# Reshaping a nanobody against ClpS

One glutamate, on a helix of the target, is touched by three residues of our starting nanobody. It belongs to ClpS, the adapter protein of the ATP-dependent Clp protease, from Corynebacterium efficiens.

Target sequence: MCSSPSAPTAEPDVEMDVHTVSSENLPWLCIVWDDPVNLMSYVTYVFQTVLGYSRKRANELMMQVHTEGKAVVSSGEKDKVEGDVKKLHVAGLWATMQQAG

Starting nanobody: EVQLVESGGGLVQPGGSLRLSCAASGFTYFSLFDYWVRQAPGKGLEWVSEINHDGSYTKYPDSVKGRFTISRDNAKNTLYLQMNSLRPEDTAVYYCAKLVIDPYLTLSEYRGQGTLVTVSS

The predicted pose of the binder on its target:
Amino acid sequence: MCSSPSAPTAEPDVEMDVHTVSSENLPWLCIVWDDPVNLMSYVTYVFQTVLGYSRKRANELMMQVHTEGKAVVSSGEKDKVEGDVKKLHVAGLWATMQQAG
Amino acid sequence: EVQLVESGGGLVQPGGSLRLSCAASGFTYFSLFDYWVRQAPGKGLEWVSEINHDGSYTKYPDSVKGRFTISRDNAKNTLYLQMNSLRPEDTAVYYCAKLVIDPYLTLSEYRGQGTLVTVSS
């Protein structure tokens, strides 16, 4: 008998999440979309300076934008995320928002 | 591959303190919430704390509020739970968990294997 105690294969447990983590609505999301005009190093810089990420984390998020076309880069209450989107627009990035869930 | 590894559990007397740690590795997608849940012997899972991605939002149920503090160190990819004024009813296996969202807005929850906290004379 060969049991393979697999590490979780990323199986989501959303039911438990809904039950144990309170909440009414999930937060709003800020999504940045890939944009051929902006250099990757500039996008990393914007994520650091506008959203407060370390260089390492900003680079990871930039790579998701580049390789997957978009990334979620912030979350929170609606007006906080609206502010994040506006700041990203001022910096010249393509950003949108929507509620999680 | 993603991993969450809890540590810091052990035996402590009532009124004592422990700090639990949860080291995360392999996660690249955005984290909506990190949190701690616990399971007392013979009981179901009970949520005990949550924190958002930058630490600006934390929440606790009344059973632990004022005694437990969740925090995170994003440079180390580590989540903490500081537990003070421990009581025998805090005895449980404590699990850290992470709710992540991918660029296609799919939610996934991950949970570690747990660390045992025993509060007893």

Every structure and binding effect here comes from computation, and none was measured in a lab. Numbering runs sequentially along each chain, without an antibody scheme. Target residues are marked "ClpS" or "target", and all others are the nanobody's.

That glutamate, ClpS E68, meets Y29 of the CDR1 loop and P103 and Y104 of CDR3. Nearby, F30 lies along the target strand V72–S75, while I101 rests against ClpS L29 and V72. Each step makes two substitutions in the working design, the best so far, and they carry forward only if they improve on it.

## What does T58K/E109G do?

Prediction: The modelled interaction is essentially unchanged. Position 58 in CDR2 has no lasting contact either way. In CDR3, glycine removes a negative charge near ClpS D17 and forms a backbone hydrogen bond with ClpS D13. This looks favorable but brings no net benefit, and the starting sequence remains the working design.

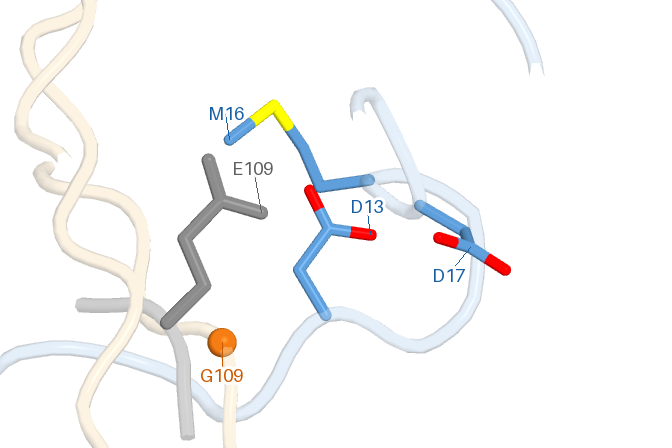
E109G near ClpS D13, M16 and D17, with the old side chain gray, the new residue orange and the target blue. These views use one predicted model apiece and draw its polar contacts as dashes; only those that persist from model to model count as bonds in the text.

## How does T28D/L105P fare?

Prediction: A large predicted loss. Position 28 in CDR1 keeps its backbone hydrogen bonds to ClpS R57 and Q64, and proline at 105 in CDR3 still meets ClpS Q98. The nanobody shifts, however, and P103 and Y104 let go of ClpS E68. Proline's rigid backbone may distort the loop.

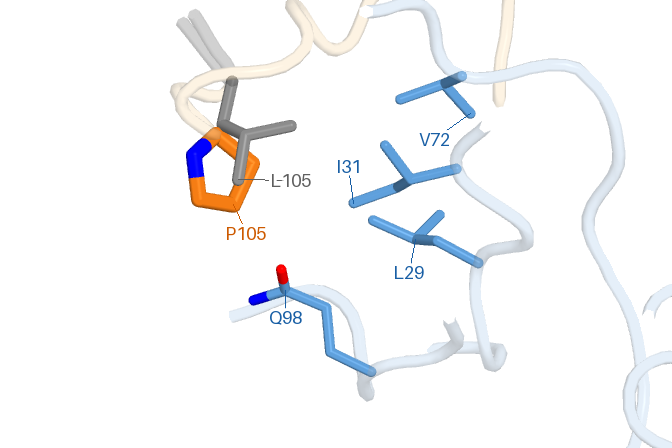
L105P beside ClpS L29, I31, V72 and Q98.

## What comes of P103R/S108K?

Prediction: This CDR3 pair is expected to help. P103 lay against ClpS E68, K70 and A71, whereas R103 makes a backbone hydrogen bond to ClpS K70. L105 moves from ClpS Q98 to ClpS K70, Y29 and Y104 each lose a hydrogen bond, and K108 finds no stable partner. The contacts do not clearly explain the gain, though removing proline may let the loop settle. Both substitutions join the working design.

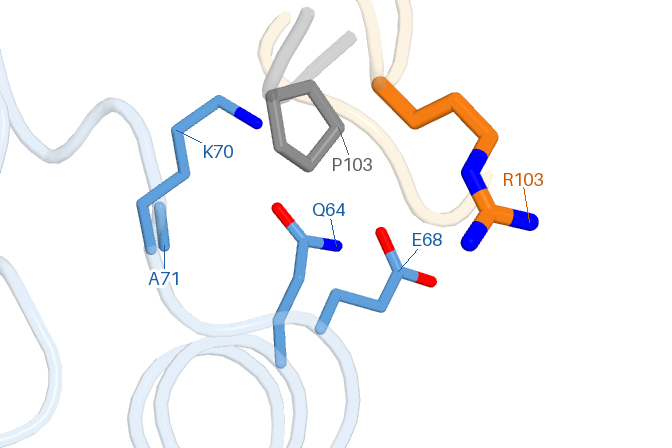
P103R with ClpS Q64, E68, K70 and A71.

## What happens with L32H/H53W?

Prediction: The pair is predicted to stabilize the complex. In CDR1, histidine keeps leucine's contact with ClpS P27 and adds a hydrogen bond to ClpS S75. In CDR2, H53 only grazed ClpS Y53, S74 and S75, but the broader tryptophan presses against all three and hydrogen-bonds to the backbone of ClpS S75. L105 also gains contacts with ClpS L29, Q98 and G101.

Rings that both pack and donate hydrogen bonds seem to suit these serines, although the credit cannot be divided. Both substitutions are kept.

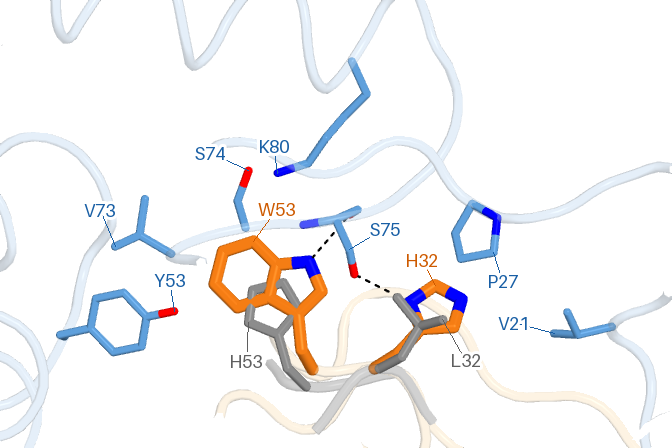
H53W and L32H among ClpS P27, Y53, S74 and S75.

## What is the effect of F30Y/E50S?

Prediction: It is expected to hurt badly. F30 covered target V72–S75, while E50 in CDR2 only brushed ClpS T20. The variant has no reliably modelled placement, so its contacts are unknown. Tyrosine's extra hydroxyl may be awkward against the strand.

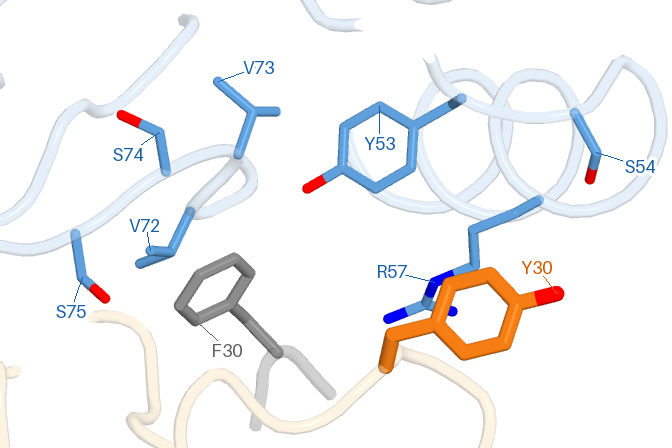
F30Y laid onto the earlier pose, near ClpS Y53, R57 and V72–S75.

## Where does E50L/T106S lead?

Prediction: The modelled interaction gets much weaker. L50 reaches ClpS V21, but the nanobody now sits in a different arrangement. In CDR3, serine lacks threonine's methyl group and loses its contact with ClpS G101. One new hydrophobic contact apparently counts for little when the whole interface moves.

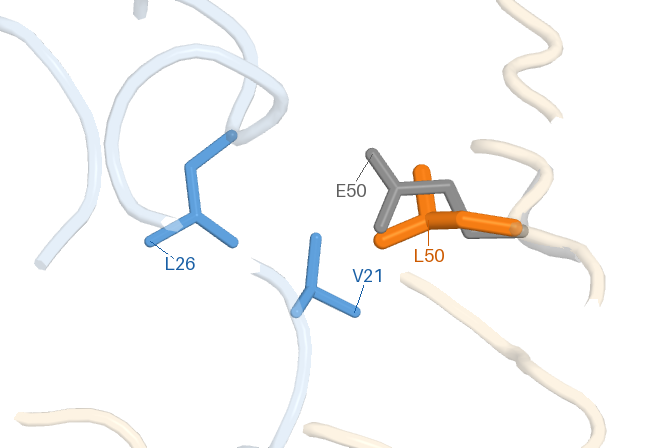
E50L near ClpS V21 and L26, with the old binder laid onto the new pose.

## What does F33P/W53H do?

Prediction: This variant is expected to be a much weaker binder. Histidine at 53 still meets ClpS Y53 and S74 but gives up tryptophan's hold on ClpS S75. Proline in CDR1 loses F33's contact with ClpS V21, and L105 slips off ClpS L29 and Q98. The smaller ring at 53, a constrained CDR1 or both could be responsible.

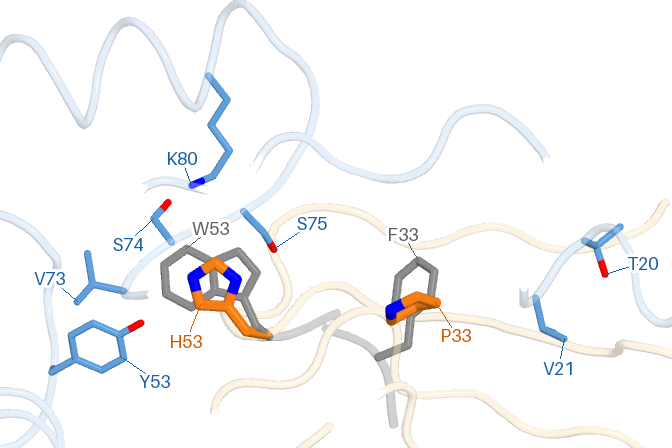
W53H and F33P with ClpS V21, Y53, S74 and S75.

## How does F30Y/Y35R fare?

Prediction: The predicted loss is large, and no dependable bound arrangement emerges. Y35 in CDR1 had no lasting contact to lose, whereas F30 covered four strand residues. Suspicion again falls on F30Y, though a new charge at 35 could also be disruptive.

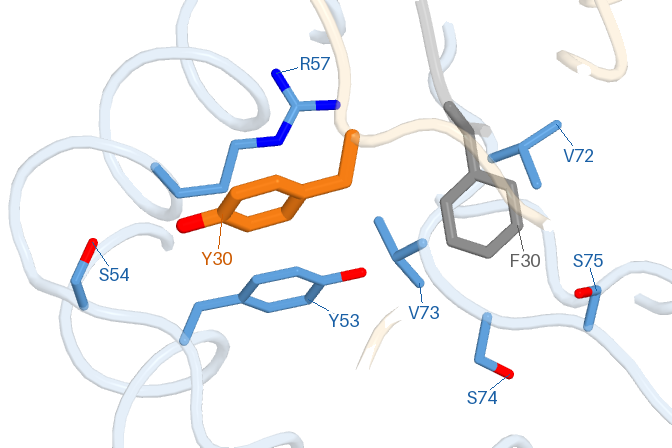
F30Y superimposed on the earlier pose, beside ClpS Y53 and V72–S75.

## What comes of Y29G/F30D?

Prediction: These substitutions are predicted to destabilize the complex severely. Y29 lay against ClpS Q64 and E68 and hydrogen-bonded to the latter, and glycine has no side chain for either job. Aspartate puts a charge where F30 met two target valines. The variant cannot be placed with confidence, plausibly because CDR1 loses two aromatic anchors at once.

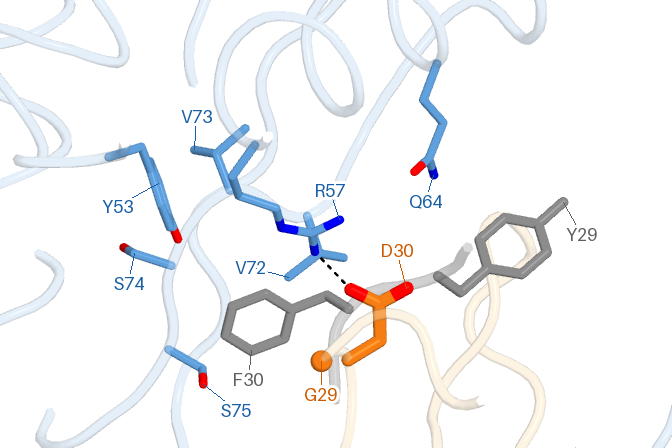
F30D and Y29G with ClpS R57, Q64 and V72–S75.

## What happens with Y29R/L107Y?

Prediction: A much weaker binder is expected, with no trustworthy pose to inspect. Arginine could in principle pair with ClpS E68, but it lacks the ring that Y29 laid on the helix. In CDR3, tyrosine adds bulk and polarity where L107 met the nonpolar ClpS P27 and A100. Either change may contribute.

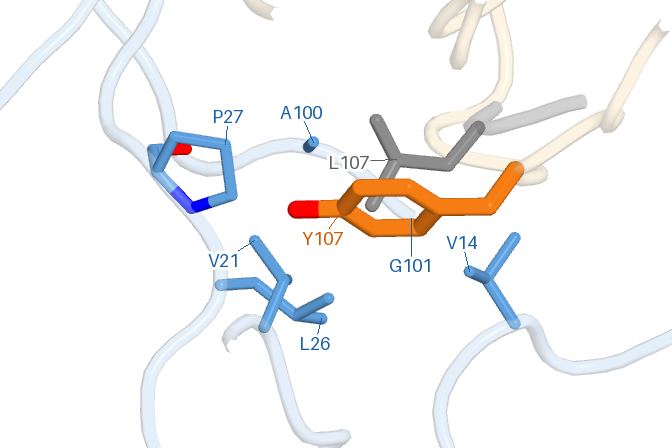
L107Y laid onto the earlier pose, near ClpS L26, P27 and A100.

## What is the effect of L99D/L107F?

Prediction: This CDR3 pair brings a large predicted loss. F107 retains leucine's contacts with ClpS P27 and A100, but D99 loses ClpS V21, and L105's backbone bond to ClpS G101 breaks as the nanobody shifts. A carboxylate is probably a poor replacement for leucine opposite a valine.

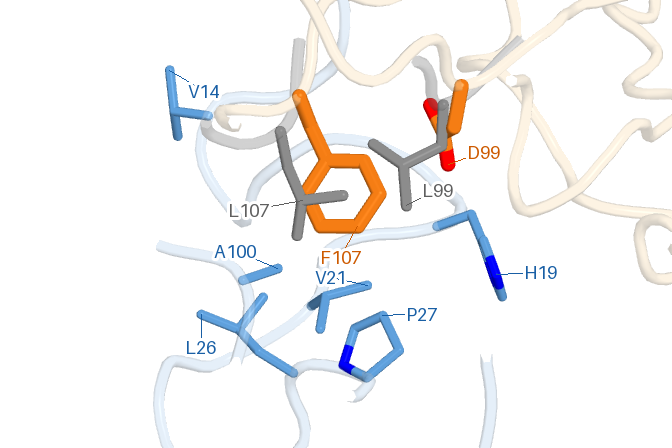
L107F and L99D among ClpS H19, V21, P27 and A100.

## Where does F33V/Y57D lead?

Prediction: The modelled interaction gets stronger. Valine gives up F33's contact with ClpS V21, and position 57 in CDR2 has no lasting contact before or after. The direct contacts therefore do not explain the result. The nanobody shifts, so perhaps less bulk lets neighboring residues seat better. Both substitutions enter the working design.

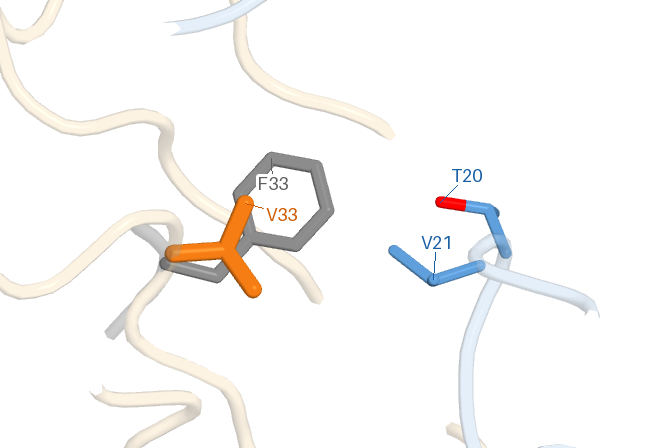
F33V near ClpS T20 and V21.

## What does H32L/E109S do?

Prediction: It is expected to hurt greatly. Leucine at 32 still touches ClpS P27, but its side chain cannot hydrogen-bond to ClpS S75. S109, like the glutamate before it, only skims the target. L105 and T106 also lose their hold on ClpS G101. The result fits a useful role for histidine's polar ring, without isolating it.

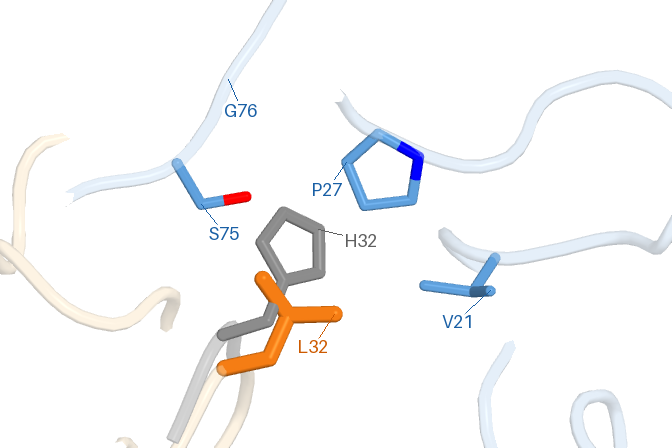
H32L beside ClpS V21, P27, S75 and G76.

## How does D54Y/L105H fare?

Prediction: A predicted loss. H105 keeps leucine's contacts with ClpS L29, I31, K70 and Q98 and adds hydrogen bonds to the last two. Position 54 in CDR2 stays at the fringe. The new bonds may not repay the cost of taking a polar ring out of water and setting it against hydrophobic side chains.

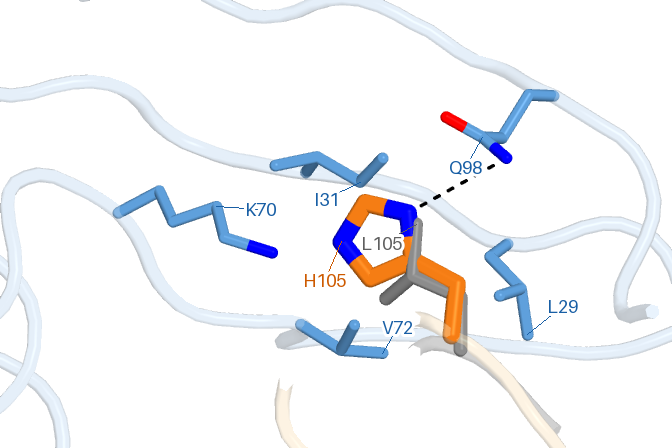
L105H among ClpS L29, I31, K70 and Q98.

## What comes of L99I/L105G?

Prediction: The complex is predicted to be far less stable. Glycine leaves only glancing contact with the patch L105 filled, and I101, R103 and T106 lose contacts too. Isoleucine at 99, branched closer to the backbone, fails to keep leucine's contacts with ClpS H19 and V21. L105 may brace much of CDR3, and shape may matter at 99.

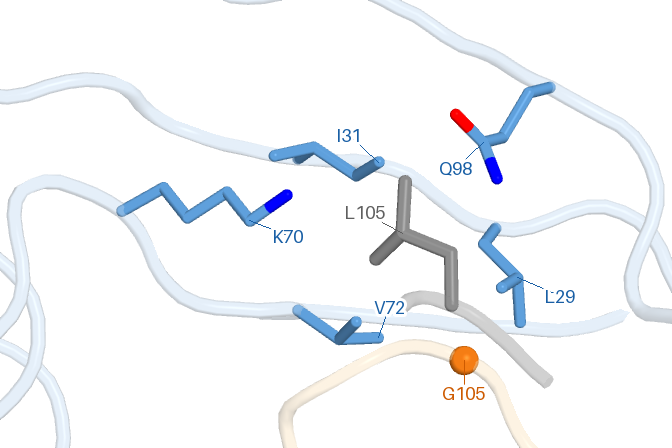
L105G with ClpS L29, I31, K70, V72 and Q98.

## What happens with L107Y/K108V?

Prediction: The variant is expected to be a weaker binder. Y107 keeps ClpS P27 and A100 and also reaches ClpS L26, while V108 loses lysine's contact with ClpS P12. L105 comes away from ClpS L29 and loses its backbone bond to ClpS G101. The larger ring may gain its contact by displacing the loop.

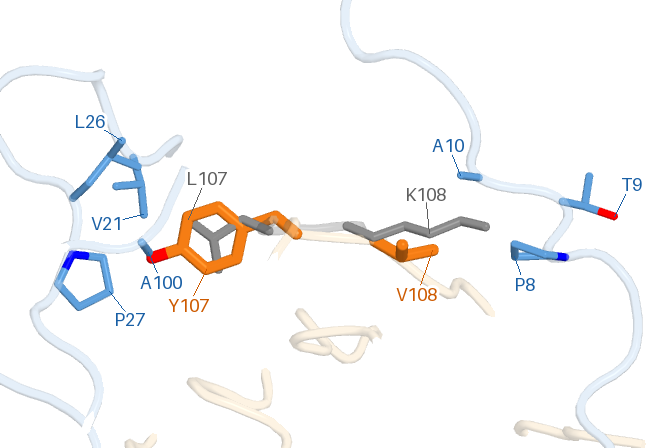
L107Y and K108V near ClpS P8, L26, P27 and A100.

## What is the effect of L99S/K108Y?

Prediction: The modelled interaction weakens. Small, polar serine loses L99's contacts with ClpS H19 and V21, and Y108 does not replace lysine against ClpS P12. E50's hydrogen bond to ClpS T20 and L107's contact with ClpS A100 also disappear. A looser grip on the target's N-terminal stretch is a likely cause.

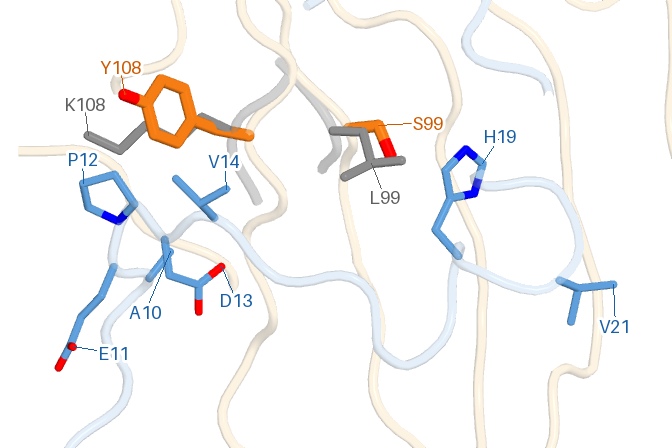
K108Y and L99S with ClpS P12, H19 and V21.

## Where does F30Y/E109L lead?

Prediction: To a large predicted loss. Y30 stays on the strand and adds hydrogen bonds to ClpS S75, while L109 meets ClpS M16 and V18 and forms a backbone bond with ClpS D13. These added contacts do not account for the outcome. The nanobody does shift, and accommodating the hydroxyl may carry a cost, which would fit the earlier F30Y variants.

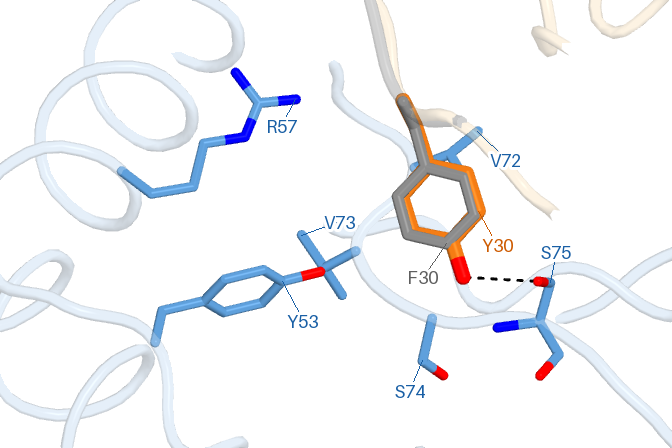
F30Y beside ClpS Y53, R57 and V72–S75.

## What does Y29K/E109R do?

Prediction: The pair is expected to hurt substantially. K29 forms a salt bridge with ClpS E68 but loses tyrosine's packing against the helix, and R109 makes only fleeting contacts. As the nanobody moves, E50, L99 and L107 lose contacts with ClpS T20, V21 and A100, respectively. Charge pairing seems an inadequate substitute for the aromatic ring.

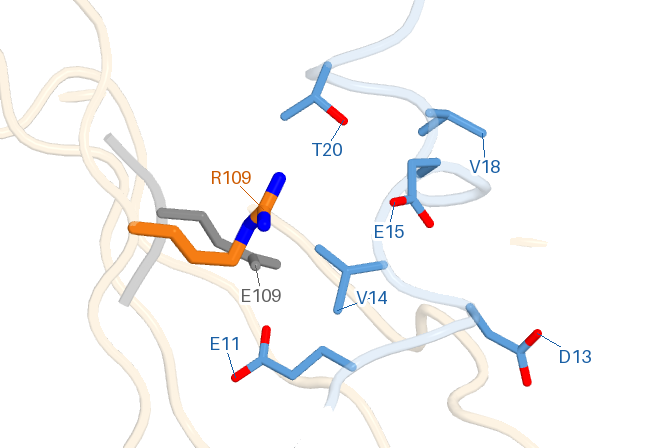
E109R near ClpS E11, V14, V18 and T20.

## The design with L32H/F33V/H53W/Y57D/P103R/S108K

The best design overall carries these six substitutions. It is expected to be a much stronger binder than the starting nanobody, and its interface is modelled with confidence.

Final sequence: EVQLVESGGGLVQPGGSLRLSCAASGFTYFSHVDYWVRQAPGKGLEWVSEINWDGSDTKYPDSVKGRFTISRDNAKNTLYLQMNSLRPEDTAVYYCAKLVIDRYLTLKEYRGQGTLVTVSS

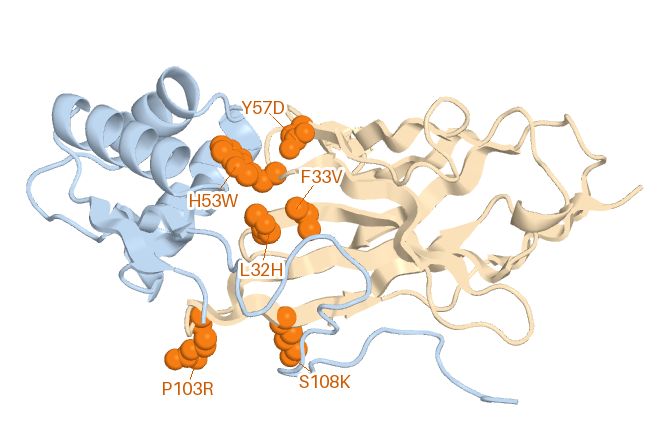
The whole final complex, with ClpS pale blue, the nanobody pale orange and the side chains that differ from the start as orange spheres.

## What ClpS wants from a binder

Because the substitutions came in pairs, preferences at single positions remain inferences. In CDR1 and CDR2, the predictions favor rings matched to their surroundings: tyrosine at 29 against ClpS Q64 and E68, phenylalanine at 30 along target V72–S75, and histidine at 32 and tryptophan at 53, which both pack and hydrogen-bond at ClpS S75.

In CDR3, they favor leucines: L99 against ClpS H19 and V21, L105 on the patch around ClpS L29 and I31, and L107 against ClpS P27 and A100. Backbone hydrogen bonds from R103 to ClpS K70 and from L105 to ClpS G101 appear to steady this loop. V33 and D57 are favored as a pair, though neither has a lasting target contact.

The predictions argue against adding a hydroxyl or charge at 30, removing the ring at 29, or making those leucines smaller, bulkier or more polar. Above all, they favor keeping these anchors seated together, since several variants gain a hydrogen bond or salt bridge and are still expected to bind more weakly.